Side-chain changes in a minibinder against a Streptomyces finlayi membrane protein

The surface covered by the binder on its target, a membrane protein from Streptomyces finlayi, ran along a largely hydrophobic helical face and took in neighbouring loops and a group of charged residues. The starting design, an 85-residue minibinder, laid two helices against it. All structures and outcomes described here were computed rather than measured.

Target sequence: MPVVLTVFITALQAALWGYARNLAQSAAREGVTAGRMYGAGPGAGAAQARSVLKRRAGTNLTGHAVSTAGSSPNLIRITVTGRAQSLVPGIPDWPVTAQASGEVERWTVPQ

Starting binder sequence: NNYNYIVGRTIATIKIQRITQKIIQEIVKKLQKKIQKLLKKLDDGDGDDEELEKLLEELLKEGKKLLKPILVAQLVAIIEDILLQ

Backbone model:
Amino acid sequence: MPVVLTVFITALQAALWGYARNLAQSAAREGVTAGRMYGAGPGAGAAQARSVLKRRAGTNLTGHAVSTAGSSPNLIRITVTGRAQSLVPGIPDWPVTAQASGEVERWTVPQ
Amino acid sequence: NNYNYIVGRTIATIKIQRITQKIIQEIVKKLQKKIQKLLKKLDDGDGDDEELEKLLEELLKEGKKLLKPILVAQLVAIIEDILLQ
């Protein structure tokens, strides 16, 4: 019985971690989409990522933060970090990291 | 070309994910309480076997409820990833 219970709780924990990671990934990608637009920049991208997290994270992704480290004039890079809730009291929440990048749009890009 | 289409799909996925977020949060809260009760009884030793079995059944039942909303959320995320590439 204890082995089956451990496997079951571990599977549920992994699913929650995956959900939190996918949420962080979505926020990073939306940030890149916003930031790569001509004239927008990494700051606008981070603001969009934070807006997504404010709306959608709830308690499923906590302690979230957005970084633009690695961005350049031609590249938007957004990293989202946070923690997935632990199901087991006494075990700390699980770290989550997701990132996305995209090239800055140019004048000659077809639209 | 795909700009309006991508924006429209993103709005729909936000609505679906808000609903699934709320469902998942409620289930996680219940699971945390049930796991806490179970661990406390295990720490106290072999208490009432009947109560322990009931807690295990309740935990399994509540945990199974988590599968559908997480699956929906992950499928939506995969679709959005494909569209944003």
């Amino acid at each position: 019985m204890p082995v089956v219970l451990t496997v079951f709780i571990t599977a549920l924990q992994a699913a929650l971690w995956g959900y939190a990671r996918n949420l962080a990934q979505s926020a990073a990608r939306e940030g890149v989409t916003a930031g790569r637009m001509y004239g927008a920049g990494p700051g606008a991208g981070a603001a969009q990522a934070r807006s997504v997290l404010k709306r959608r994270a709830g308690t499923n992704l906590t302690g979230h933060a957005v970084s633009t480290a690695g961005s350049s004039p031609n590249l938007i890079r957004i990293t989202v970090t946070g923690r997935a809730q632990s199901l087991v009291p006494g075990i700390p929440d699980w770290p989550v990291t997701a990132q996305a990048s995209g090239e800055v749009e140019r004048w000659t890009v077809p639209q | 070309n795909n700009y309006n289409y991508i924006v429209g799909r993103t709005i729909a996925t936000i609505k679906i994910q808000r609903i699934t977020q709320k469902i998942i949060q409620e289930i996680v809260k219940k699971l945390q309480k049930k796991i806490q009760k179970l661990l406390k009884k295990l720490d106290d030793g072999d208490g009432d076997d009947e109560e322990l079995e009931k807690l295990l059944e309740e935990l399994l039942k509540e945990g199974k409820k988590l599968l559908k909303p997480i699956l929906v959320a992950q499928l939506v995320a995969i679709i959005e990833d494909i569209l944003l590439q």

Each variant was made from, and compared with, the best design so far, called the parent.

The mutation I70Y replaced an isoleucine in the binder's second helix that rested on target Ala15. Predicted binding was greatly reduced. The variant could not be placed reliably on the target, possibly because a tyrosine ring was too large for this close approach between helices.

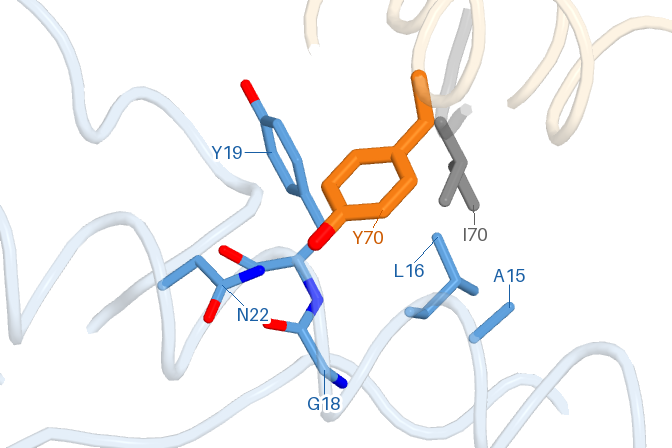
I70Y laid onto the parent's pose near target Ala15 and Tyr19, with the old side chain gray, the new one orange and target residues blue. Only one of the repeated predictions is pictured each time, with dashes for its possible hydrogen bonds; only those that persist from model to model count as bonds in the text.

In the same helix, G63P replaced a glycine that only grazed target Phe8 and Leu12. This variant was a far poorer predicted binder, with no dependable binding position. Proline lacks a backbone amide hydrogen and may have distorted the helix.

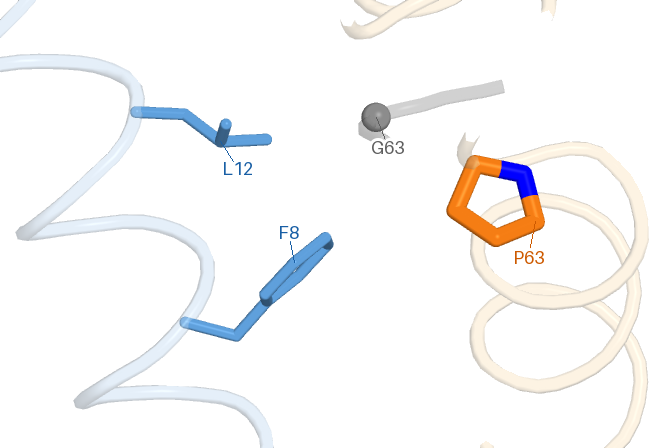
G63P laid onto the parent's pose beside target Phe8 and Leu12.

I14K, Q32H and L66F were introduced together. Binder Ile14 had no steady partner, Gln32 hydrogen-bonded to the backbone of target Ser86 and touched Leu87, and binder Leu66 met target Leu16. The combination was predicted to weaken binding severely. No credible complex emerged, and the loss could not be assigned to one mutation.

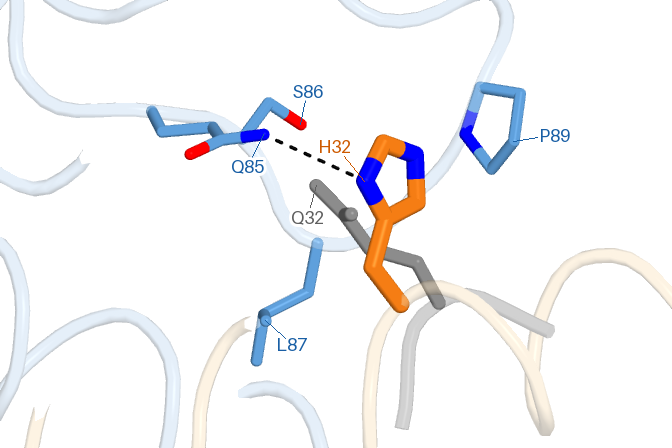
Q32H with target Gln85, Ser86, Leu87 and Pro89.

Q17L, Q25E, L31I and Q32K all lay in the first helix. The three glutamines hydrogen-bonded, respectively, to target Arg56 and the backbones of Thr59 and Ser86, while binder Leu31 touched target Leu12 and Leu87. The variant was predicted to bind much more weakly. Its Glu25 kept the backbone bond and its Lys32 bonded to target Gln85, but position 17 lost its hydrogen bond and position 31 lost target Leu12. Either loss may have contributed.

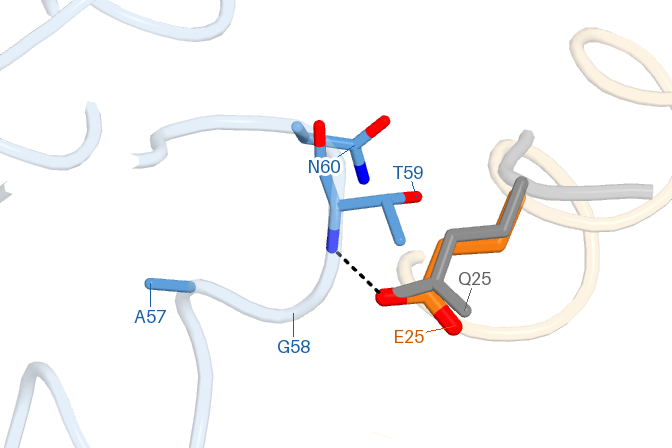
Q25E beside the target segment from Ala57 to Asn60.

Another variant combined Q32Y, I35W, G63L and I70S. The original residues faced target Ser86 and Leu87, Ile9 and Leu87, Phe8 and Leu12, and Ala15, respectively. Predicted binding was sharply reduced, and the binder's placement became uncertain. Enlarging three interface side chains at once may have crowded the fit.

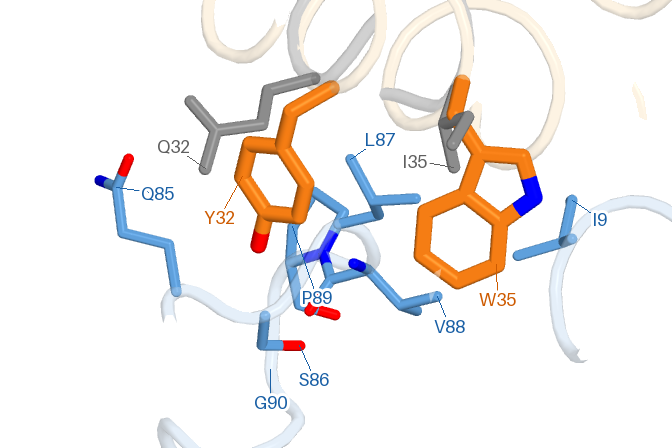
I35W and Q32Y laid onto the parent's pose near target Ile9, Ser86 and Leu87.

I35M, I70S and E80S altered the isoleucine against target Ile9 and Leu87, the one against target Ala15, and a glutamate near the like-charged target Glu30. Together they were predicted to impair binding greatly, and no reliable arrangement was found. Any relief of repulsion was perhaps outweighed by poorer hydrophobic packing.

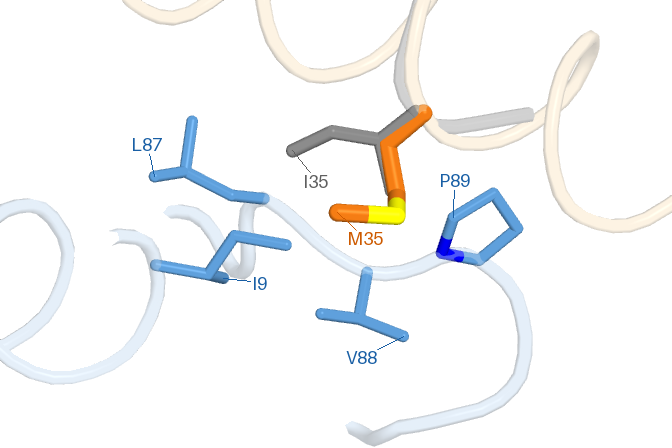
I35M laid onto the parent's pose near target Ile9 and Leu87.

Of the residues changed by Y3W, I24L and L84Y, only Ile24 steadily touched the target, at Tyr19 and Asn60. The result was a much poorer predicted binder. Its Leu24 kept only target Tyr19, although new contacts appeared elsewhere, including binder Tyr84 with target Arg29 and the Ser101 backbone. These contacts did not explain so large a loss.

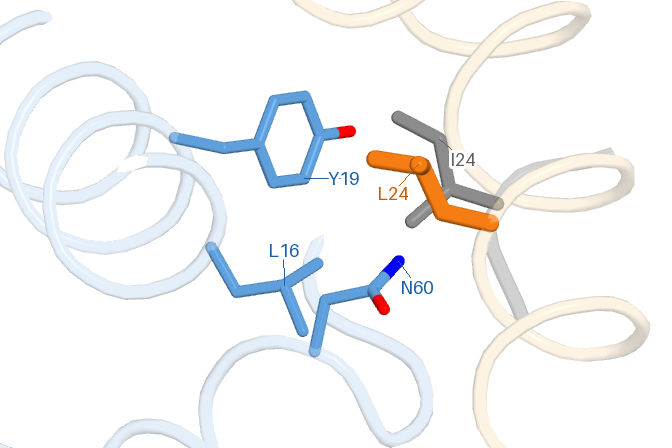
I24L among target Leu16, Tyr19 and Asn60.

Q21D changed a first-helix glutamine that lay against target Arg56 and made a backbone hydrogen bond with Asn60. Predicted binding was improved, and this variant became the parent. Binder Asp21 kept that bond, adding a salt bridge to target Arg56 and a hydrogen bond to Tyr19, while binder Gln25 gained a bond to target Thr59. A short, negatively charged side chain probably suited this site between an arginine and a tyrosine hydroxyl.

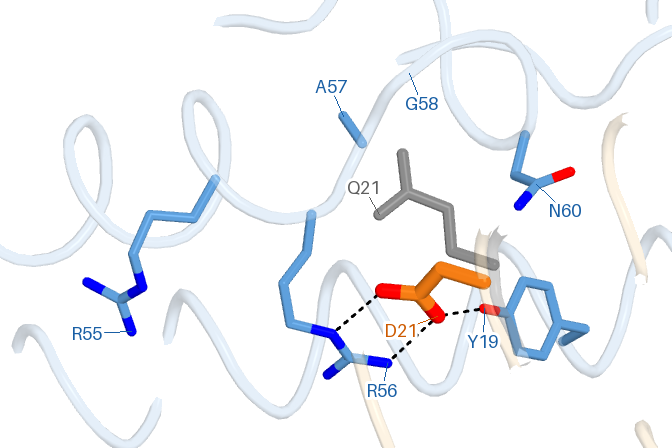
Q21D with target Tyr19, Arg56 and Asn60.

Q25E was then made alone, at a glutamine that touched target Gly58 and Asn60 and hydrogen-bonded to both backbone and side chain of Thr59. Predicted binding was essentially unchanged, so the parent was retained. The glutamate kept only the backbone bond, suggesting that the other contacts mattered little or were compensated.

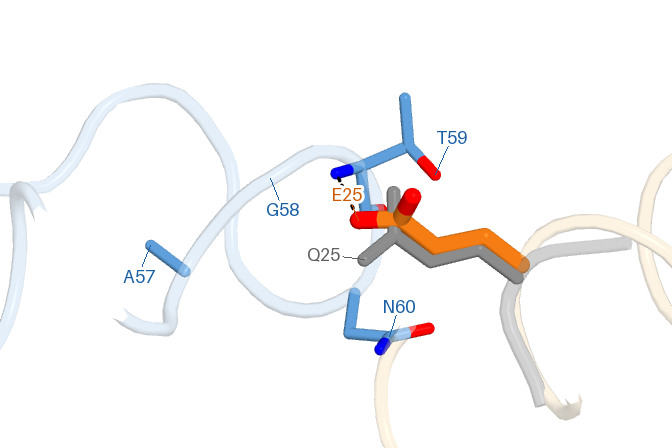
Q25E with target Gly58, Thr59 and Asn60.

Q25E recurred alongside V28T, Q32K and L38I. In the parent, Gln25 engaged target Thr59, Val28 target Leu16, and Gln32 target Ser86 and Leu87, while binder Leu38 brushed target Leu5. This set was predicted to strengthen binding and was carried forward. Binder Glu25 made both bonds to target Thr59, and binder Lys32 bonded to target Gln85 while still lying on Leu87. Positions 28 and 38 kept their partners, and binder Leu59 gained target Phe8. Lysine's long hydrocarbon stem and polar tip may suit this loop, but its contribution was not isolated.

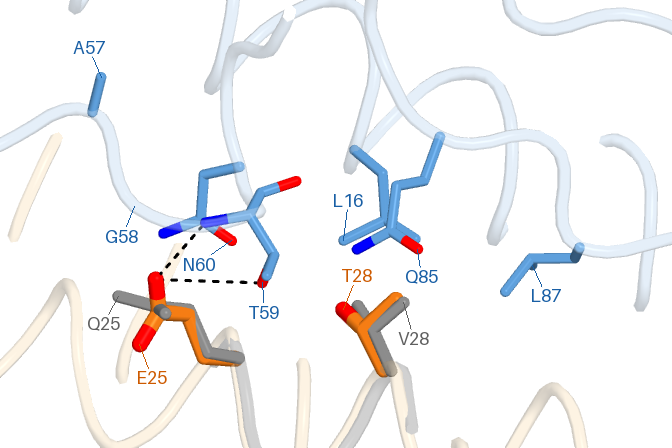
Q25E and V28T with target Leu16, Thr59 and Asn60.

I14D, D21G and I27L replaced an isoleucine now resting on target Arg55, the aspartate bonded to target Tyr19, Arg56 and Asn60, and an isoleucine without a steady partner. The variant was predicted to bind more tightly and became the parent. Its Asp14 formed salt bridges with target Arg55 and Arg56, while its Gly21 retained only the backbone bond to Asn60. Binder Glu80 also bridged to target Arg56, and binder Arg18 and Asp81 settled against target Arg55 and Arg29, respectively, although some packing on target Leu16, Tyr19 and Leu87 was lost. The new charge pairs plausibly more than replaced the one given up at position 21.

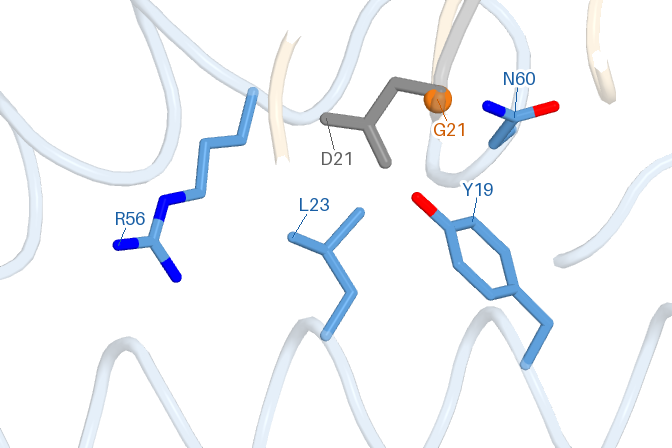
D21G with target Tyr19, Leu23, Arg56 and Asn60.

L56W enlarged a second-helix leucine touching target Met1 and Leu5. Predicted binding stayed about the same, and the mutation was not kept. The tryptophan additionally reached target Val4 and Phe8, so this edge apparently had room for bulk without rewarding it.

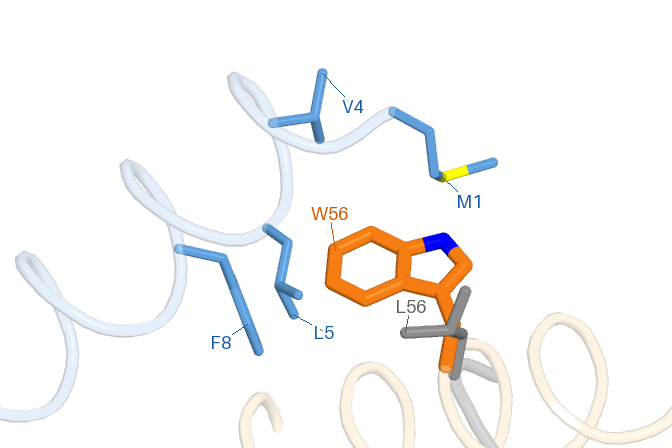
L56W against target Met1, Val4, Leu5 and Phe8.

D14E, Q17L, R18I and Q74N changed three binder residues engaging target Arg55 or Arg56, and a glutamine that skimmed target Asn22. Predicted binding was reduced. Binder Asn74 gained a hydrogen bond to that asparagine, but binder Glu14 bridged only to target Arg55 and approached the like-charged Glu30. The binder's Ile18 made only glancing contact, and its Glu80 lost the bridge to target Arg56. Disturbed charge pairing was a likely cause.

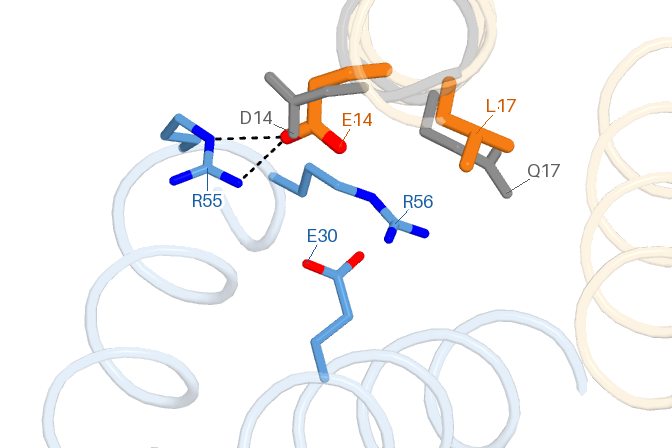
D14E and Q17L with target Glu30, Arg55 and Arg56.

I78A trimmed a second-helix residue with no lasting target contact. It left predicted binding practically unchanged and was not adopted. The alanine also had no steady partner, consistent with a position outside the interface.

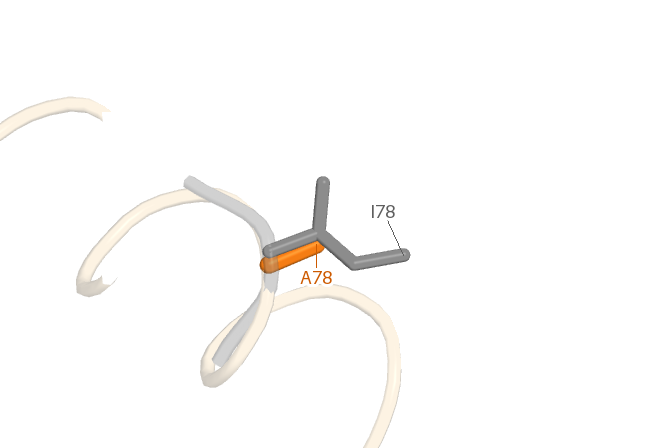
I78A, with no target residue near enough to be drawn.

I35T, Q36V, L56I and L60I altered residues touching target Ile9 and Leu87, Pro89, Met1 and Leu5, and Phe8, respectively. The variant was a comparable predicted binder, and the parent stood. Its Thr35 only grazed the target loop and its Ile56 lost target Leu5, but binder Leu39 and Leu59 picked up target Pro89 and Ile9, perhaps in compensation.

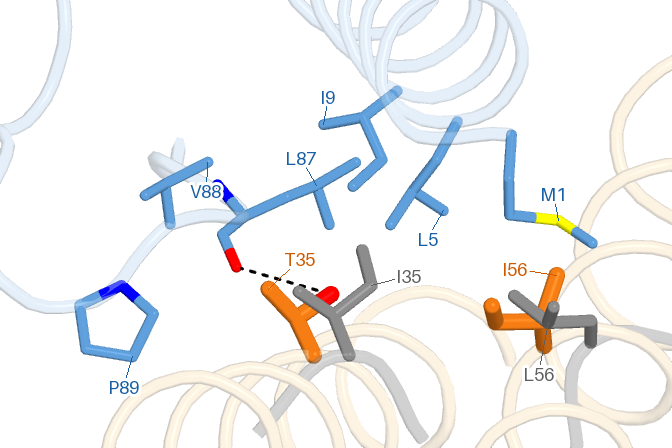
I35T and L56I with target Met1, Leu5, Ile9 and Leu87.

Q17L, made alone, replaced the glutamine lying against target Arg56. It was predicted to weaken binding. Leucine still touched that arginine, but binder Glu80 lost its salt bridge to it, and binder Asp81 lost its packing against target Arg29. The polar glutamine may have helped position the arginine, and its removal could have contributed to both earlier losses involving Q17L.

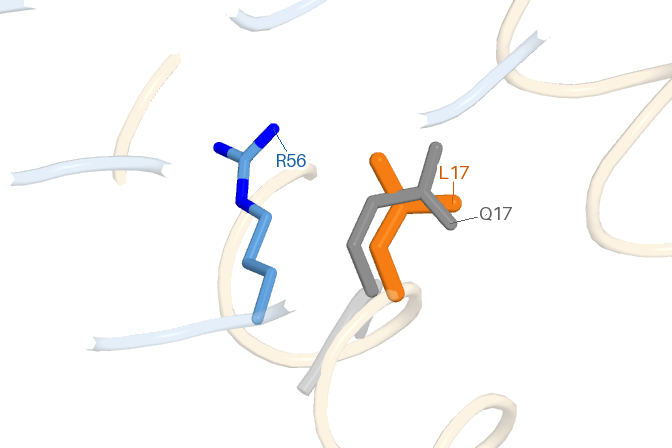
Q17L beside target Arg56.

The best design overall was therefore the parent established by I14D, D21G and I27L. It differed from the start by I14D, Q21G, Q25E, I27L, V28T, Q32K and L38I, and was predicted to bind far more tightly.

Final binder sequence: NNYNYIVGRTIATDKIQRITGKIIEELTKKLKKKIQKILKKLDDGDGDDEELEKLLEELLKEGKKLLKPILVAQLVAIIEDILLQ

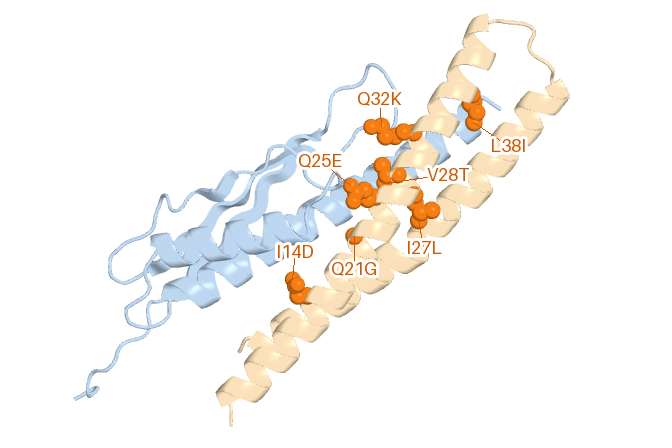
The final complex, with the target pale blue, the binder pale orange and side chains that differ from the start as orange spheres.

The predictions favored a binder that met target Arg55 and Arg56 with acidic side chains: an aspartate at binder position 21 or, in the best design, at 14, supported by Glu80 and a polar Gln17. Binder Asp81 likewise paired with target Arg29. Along the loops, the favored design offered hydrogen bonds, from binder Glu25 to target Thr59 and from binder Lys32 to target Gln85, although these residues were adopted only in combination.

On the target's hydrophobic helix, the predictions favored retaining aliphatic side chains at binder positions 24, 31, 35, 60, 66 and 70, and small residues at 63 and 73. Position 56 tolerated other hydrophobic residues without gain. The clearest things to avoid were proline at 63, tyrosine at 70 and leucine at 17, with weaker evidence, from combined mutations, against lengthening Asp14 or enlarging several interface residues at once.